Nanobody substitutions against a tRNA ligase domain

The target is the B5 domain of the phenylalanine–tRNA ligase beta subunit from Brucella abortus biovar 1.

Target sequence: HTARVIDFPVTEVKRLTGLDVSYEDAFDILKRLGFGVEGDGKTIRATVPSWRGDVEGKADLVEEVMRIHGINRIDP

Starting nanobody, numbered sequentially rather than by an antibody scheme: QVQLQESGGGLVQAGGSLRLSCTTSGRTSSIASMSWFRQAPGEEREFVGAIMVRSGRLYYADSVKGRFTISRDNAKNTFYLQMNSLKTEDTAVYYCAAMVYVGEDSDELEDYWGQGTQVTVSS

Predicted complex (target, then binder):
Amino acid sequence: HTARVIDFPVTEVKRLTGLDVSYEDAFDILKRLGFGVEGDGKTIRATVPSWRGDVEGKADLVEEVMRIHGINRIDP
Amino acid sequence: QVQLQESGGGLVQAGGSLRLSCTTSGRTSSIASMSWFRQAPGEEREFVGAIMVRSGRLYYADSVKGRFTISRDNAKNTFYLQMNSLKTEDTAVYYCAAMVYVGEDSDELEDYWGQGTQVTVSS
Repeated sequence: HTARVIDFPVTEVKRLTGLDVSYEDAFDILKRLGFGVEGDGKTIRATVPSWRGDVEGKADLVEEVMRIHGINRIDP
Repeated sequence: QVQLQESGGGLVQAGGSLRLSCTTSGRTSSIASMSWFRQAPGEEREFVGAIMVRSGRLYYADSVKGRFTISRDNAKNTFYLQMNSLKTEDTAVYYCAAMVYVGEDSDELEDYWGQGTQVTVSS
């Protein structure tokens, strides 16, 4: 029973959505959302909080970054 | 592996509408997201919009917000881009793309691209 760790290259955001998000922004977003974060300026090792069973892979992290990053720029 | 086929492109007058389709086949249950991109001659490929498959959330580039709508039909494995109020600057080759998990034990994603469909908006 261990915490889920996802190695998240920040370039996945651009790959999945084409939107540029800086490493610093992605790092800060995940940290504020309660993820454990460490990284090298390209890849974030994200430790999933125990209450986020819905976060299983890189696409879920992209969605979290997009949700916070784009909420002021992209409305339903 | 996943195969993508775009259709629905063509020539339309400014102010008109087109609906693009992207039919998926293969390992479609492993698709994490579906996106539309476009590329005009001499320009870099530009994000248009995406749907995150698990959540159903939609994202759009500012340049198309309010004019383009993404939807899908899971029974037909088809992903749509409804383009309204078209402008000449929307002229481009439009590509659909899928980001797909590589395997059952991997959180790595691979991207798959269609061949593109031309949209030309005349003044």

However plausible, the structures and binding effects described here are predictions, not measurements.

What does Y59F do in the binder's CDR2? Predicted binding is improved, and this candidate becomes the incumbent, the design that new substitutions build on and are compared with. Y59 rests against target M66, while F59 touches both M66 and E63. Losing the hydroxyl probably lets the ring settle more closely against this helix.

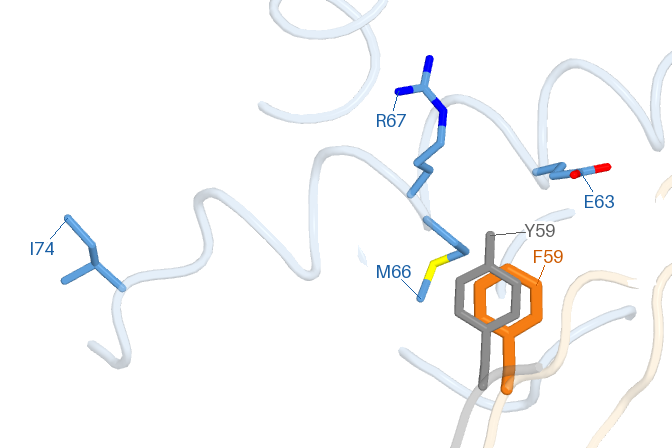
Y59F is shown with the old side chain gray, the new one orange, and target E63, M66 and R67 blue. The close-ups each come from a single predicted structure, whose polar contacts are dashed; only those that persist from model to model count as bonds in the text.

What happens when R54K in CDR2 accompanies D107G and L109I in CDR3? Predicted binding is reduced, so the incumbent stays. Binder K54 keeps the salt bridges to target E56 and D60 but makes less close contact than arginine. G107 retains a backbone hydrogen bond to target K58, while I109 loses leucine's contacts with target L16 and A59. Lost packing may matter, but no single substitution can be blamed.

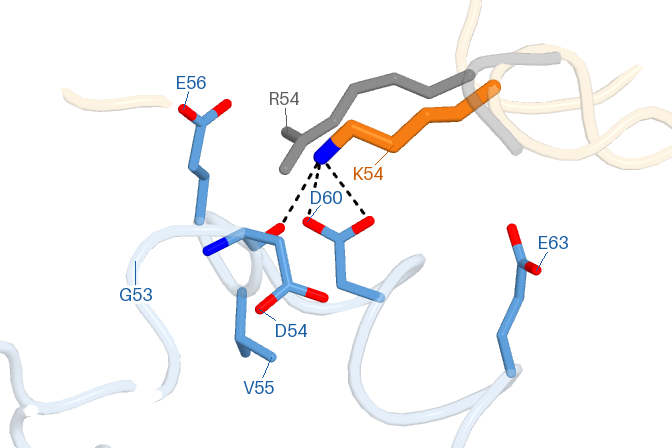
R54K is shown beside target D54, E56 and D60.

How do M52F in CDR2 and M99F in CDR3 fare? Together they improve predicted binding, and both carry forward. Where binder M52 touches only target E63, F52 also reaches T17, A59 and V62. F99 keeps methionine's contact with target L16 and adds R15. Broad, rigid rings seem to cover these surfaces better, though their separate shares are unknown.

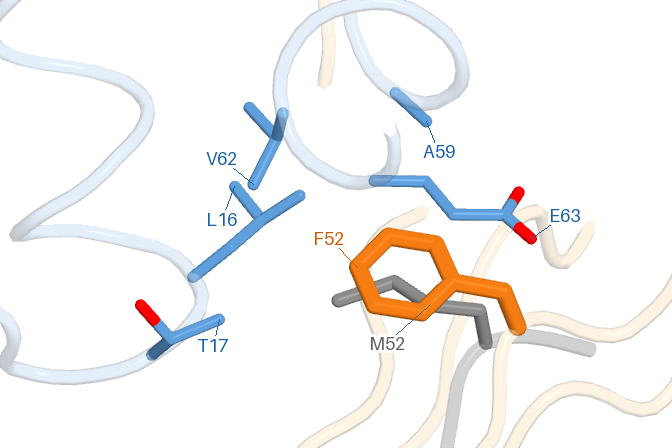
M52F is shown among target T17, A59, V62 and E63.

What about R57H in CDR2, with F99N and E108Q in CDR3? Predicted binding is greatly reduced, and none is kept. H57 hydrogen-bonds to target E63 but gives up arginine's salt bridge there and its contact with R67. The small, polar N99 no longer reaches target R15, and binder position 108 only grazes target K58 either way. The first two changes look the likelier causes.

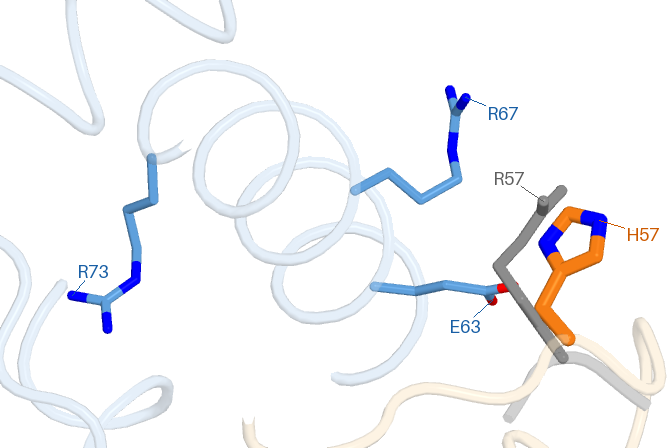
R57H is shown near target E63, R67 and R73.

What follows from combining R57L, Y101M and L109E? The result is a large reduction in predicted binding, leaving the incumbent in place. L57 cannot form the salt bridge to target E63. In CDR3, M101 loses tyrosine's hydrogen bond to the target A59 backbone and most of its contact with G57. E109 trades nonpolar contacts with target L16 and A59 for a salt bridge to R15, but sits near the similarly charged E12. The whole binder also shifts, further obscuring the cause.

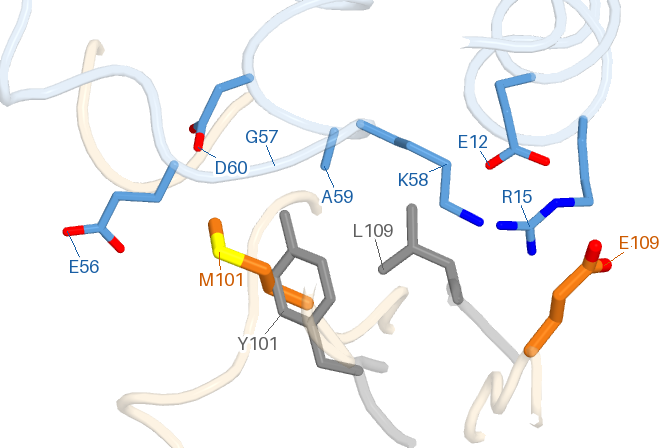
L109E and Y101M are shown with target E12, R15, G57 and A59.

What does F52R do alone? It sharply reduces predicted binding and is dropped. R52 forms salt bridges with target D60 and E63 but abandons the ring's contacts with T17, A59 and V62. Binder Y101 also loses its hydrogen bond to the target backbone. Charge pairing apparently cannot replace the nonpolar fit here.

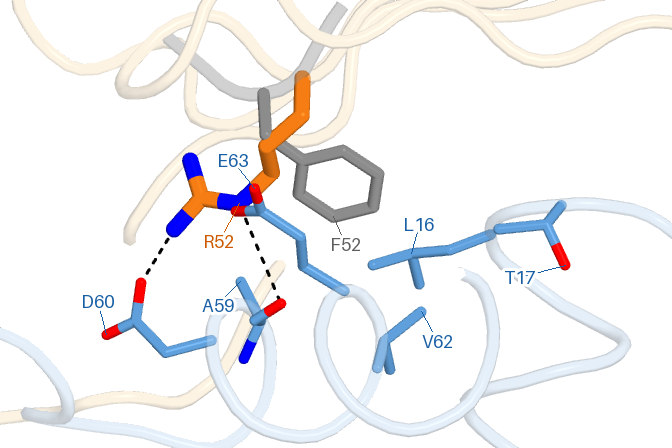
F52R is shown with target T17, D60, V62 and E63.

How does the interface respond to F99V? Predicted binding is greatly reduced, so F99 stays. Valine still touches target L16 but falls short of R15, and binder S35 and L109 lose their hydrogen bonds to target L16 and R15, respectively. Being hydrophobic seems insufficient: the ring's reach may also hold neighboring contacts in place.

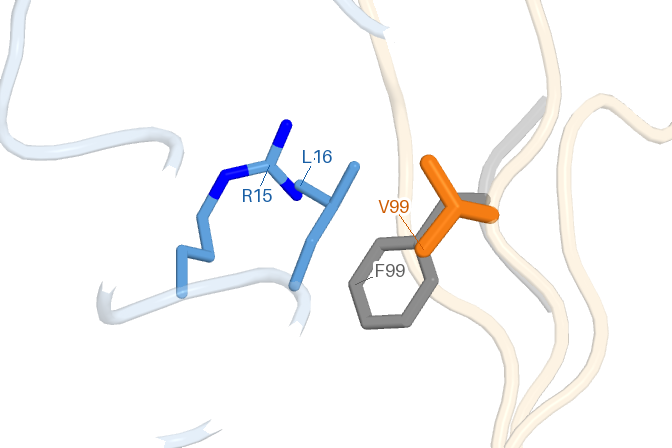
F99V is shown beside target R15 and L16.

What comes of pairing F52I with E110I in CDR3? This candidate reduces predicted binding and is set aside. Of the ring's target partners, I52 retains only E63, while binder position 110 merely brushes target R15 before and after. The smaller footprint at position 52 is the more evident explanation.

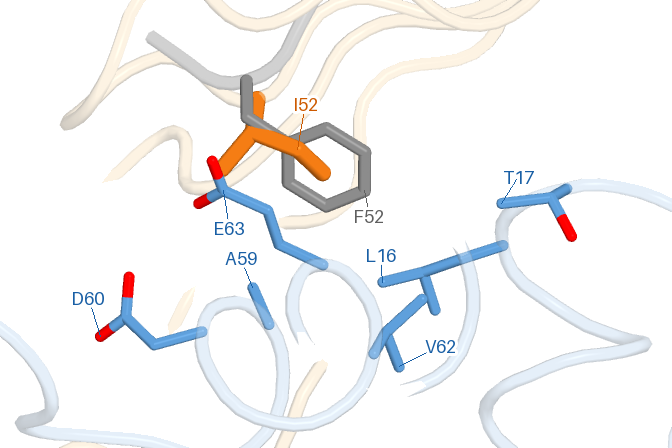
F52I is shown among target T17, A59, V62 and E63.

What is the effect of S33R in CDR1? Predicted binding is strongly reduced, and the incumbent stands. Serine lightly touches target L16, whereas the arginine variant cannot be placed reliably on the target. A long, charged side chain may suit this nonpolar neighbor poorly, but there are no dependable contacts to confirm that.

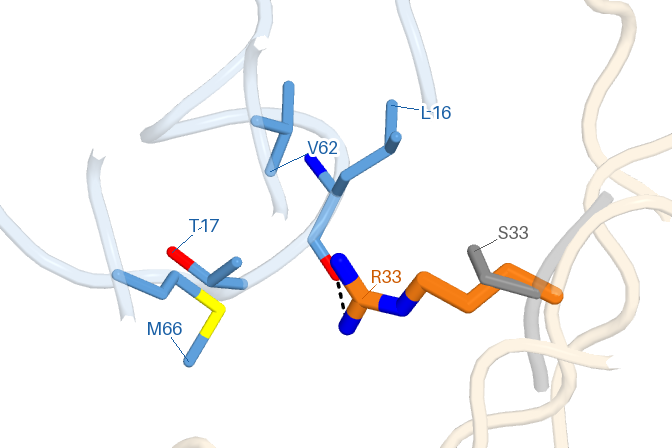
S33R is shown near target L16, T17, V62 and M66.

What if the substitution is F52K? Predicted binding is greatly reduced, and F52 remains. No trustworthy arrangement of the complex emerges, so lysine's contacts are unknown. Like arginine, it presumably cannot reproduce the ring's fit against target T17, A59 and V62.

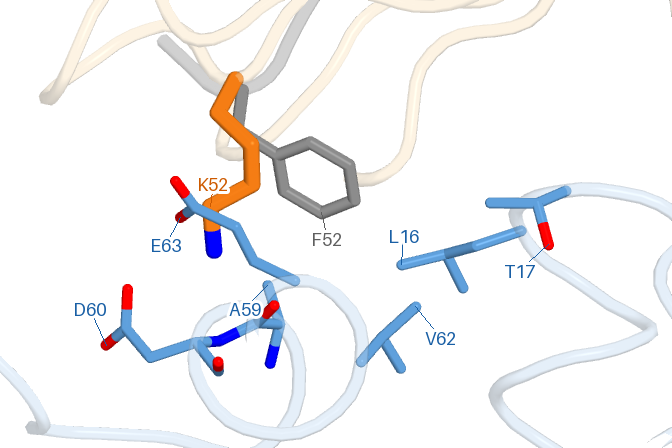
The F52K variant is laid onto the incumbent's pose beside target T17, A59, V62 and E63.

How do the reversions F52M and F59Y fare alongside G103S in CDR3? They leave predicted binding much reduced, and all are discarded. M52 gains target M66 but loses T17 and V62. Y59 gains a hydrogen bond to target E63 but loses R67. Binder position 103 has no lasting target contact in either form, so the reversions are the likelier cause, consistent with the earlier phenylalanine gains.

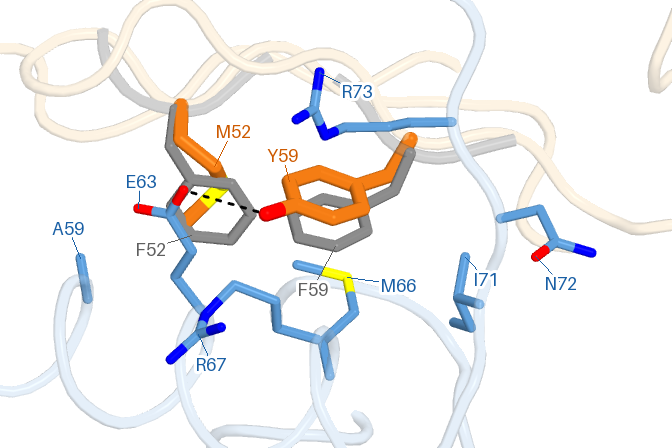
F59Y and F52M are shown with target A59, E63, M66 and R67.

What do F59V, Y101N and L109F do together? Predicted binding is reduced, so the incumbent holds. V59 keeps target M66 but loses E63 and R67. N101 adds hydrogen bonds to target D60 and the K58 backbone, while F109 loses leucine's hold on target R15, L16 and A59. The new polar bonds apparently do not repay the losses elsewhere.

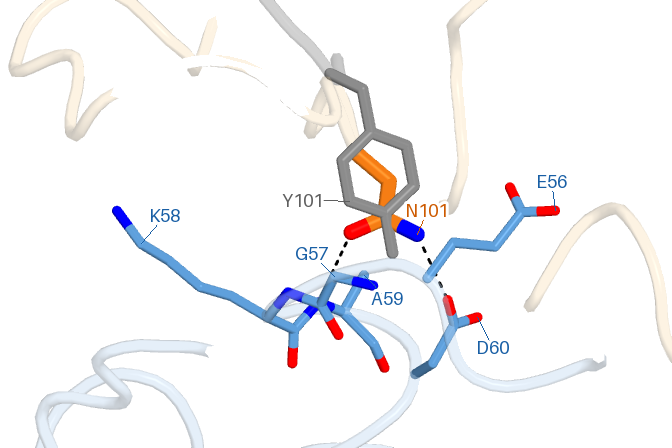
Y101N is shown near target G57, K58, A59 and D60, with the old binder laid onto the new pose.

What does F52I do by itself? It greatly reduces predicted binding and is rejected. Contacts with target T17, A59 and V62 again disappear, suggesting that a branched aliphatic side chain cannot span the surface the ring covers. The contacts do not explain why the loss is milder with E110I present.

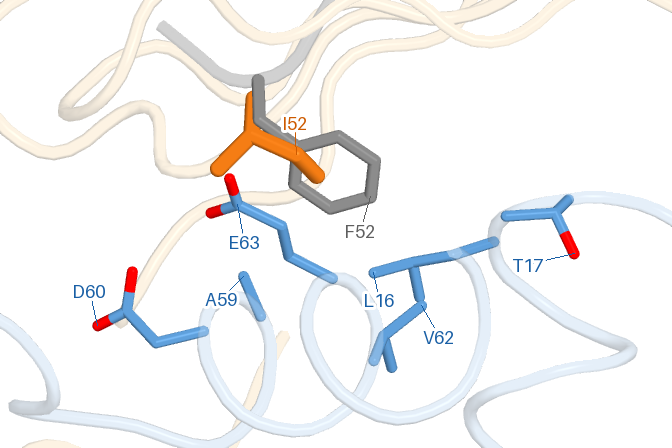
F52I is shown beside target T17, A59, V62 and E63.

And R54K by itself? Predicted binding is improved, making this the new incumbent. Lysine preserves the hydrogen bond to the target D54 backbone and the salt bridges to E56 and D60, while shedding arginine's packing against D54 and E56. Its compact charged group may suit this acidic patch, though no new contact explains the gain. The earlier loss with R54K therefore probably reflects D107G or L109I, although the incumbent has since changed.

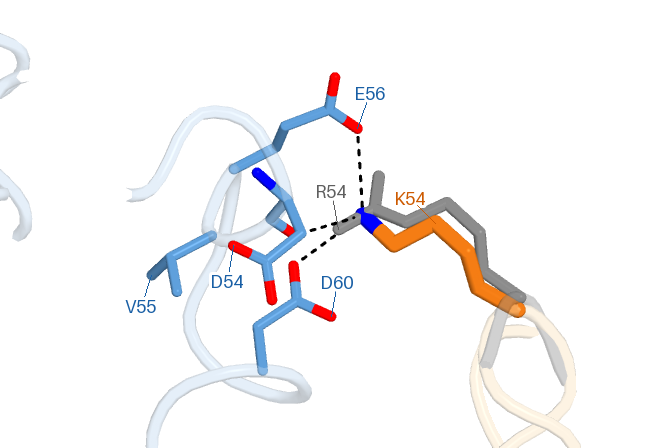
R54K is shown with target D54, V55, E56 and D60.

What happens with S33L, V53L and E108D, one in each CDR? The combination improves predicted binding, and all three join the incumbent. L33 turns serine's glancing touch on target L16 into nonpolar packing. D108 forms a salt bridge with target K58, which glutamate only skims, and neighboring binder D107 gains contacts with target G57 and K58. Binder position 53 makes no consistent contact, and F52 loses target A59. Positions 33 and 108 plausibly contribute, but neither change is tested alone.

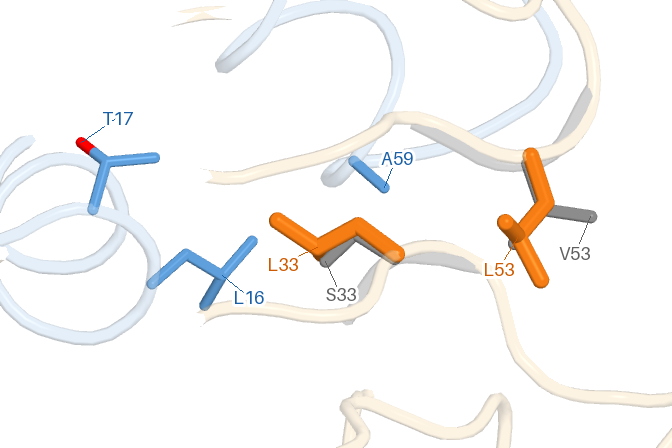
S33L and V53L are shown with target L16, T17 and A59.

What does D105Y do in CDR3? Predicted binding is essentially unchanged, so D105 stays. Neither side chain engages the target steadily, which probably explains why such different chemistry matters so little.

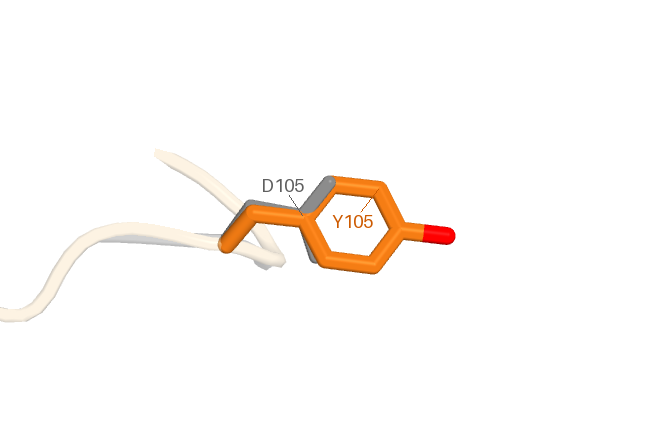
D105Y is shown with no target residue near enough to draw.

The best design overall carries S33L, M52F, V53L, R54K, Y59F, M99F and E108D. Its predicted binding is greatly improved over the start, and its interface is modelled with confidence.

Final sequence: QVQLQESGGGLVQAGGSLRLSCTTSGRTSSIALMSWFRQAPGEEREFVGAIFLKSGRLFYADSVKGRFTISRDNAKNTFYLQMNSLKTEDTAVYYCAAFVYVGEDSDDLEDYWGQGTQVTVSS

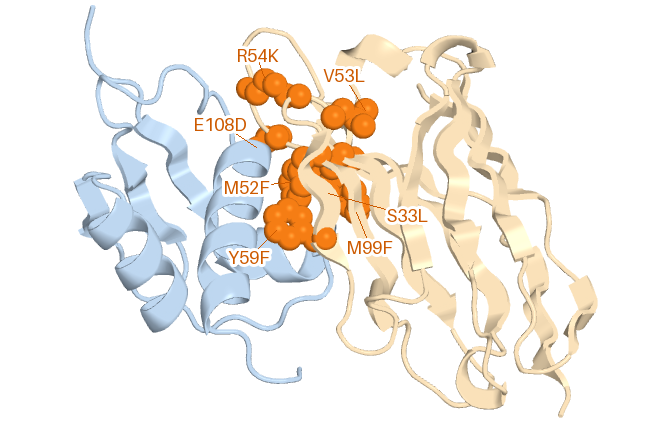
The final complex is shown with the target pale blue, the binder pale orange, and side chains that differ from the start as orange spheres.

Against this target, the predictions favor phenylalanine at binder positions 52, 59 and 99. F52 and F59 cover the target helix spanning V62 to R67, and F99 covers target R15 and L16. Binder L33 and L109 add nonpolar contact at target L16, framework F37 and F47 meet target T17, and Y101 bonds to the target A59 backbone, though their individual contributions are untested.

Around this core, the predictions favor complementary charges: binder K54 against target E56 and D60 and, on less direct evidence, binder R57 against target E63 and binder aspartates against target K58 and R15. They disfavor positive charge or isoleucine at binder position 52, small side chains at 99, tyrosine at 59 and arginine at 33. In these candidates, new salt bridges or hydrogen bonds do not make up for losing a core phenylalanine.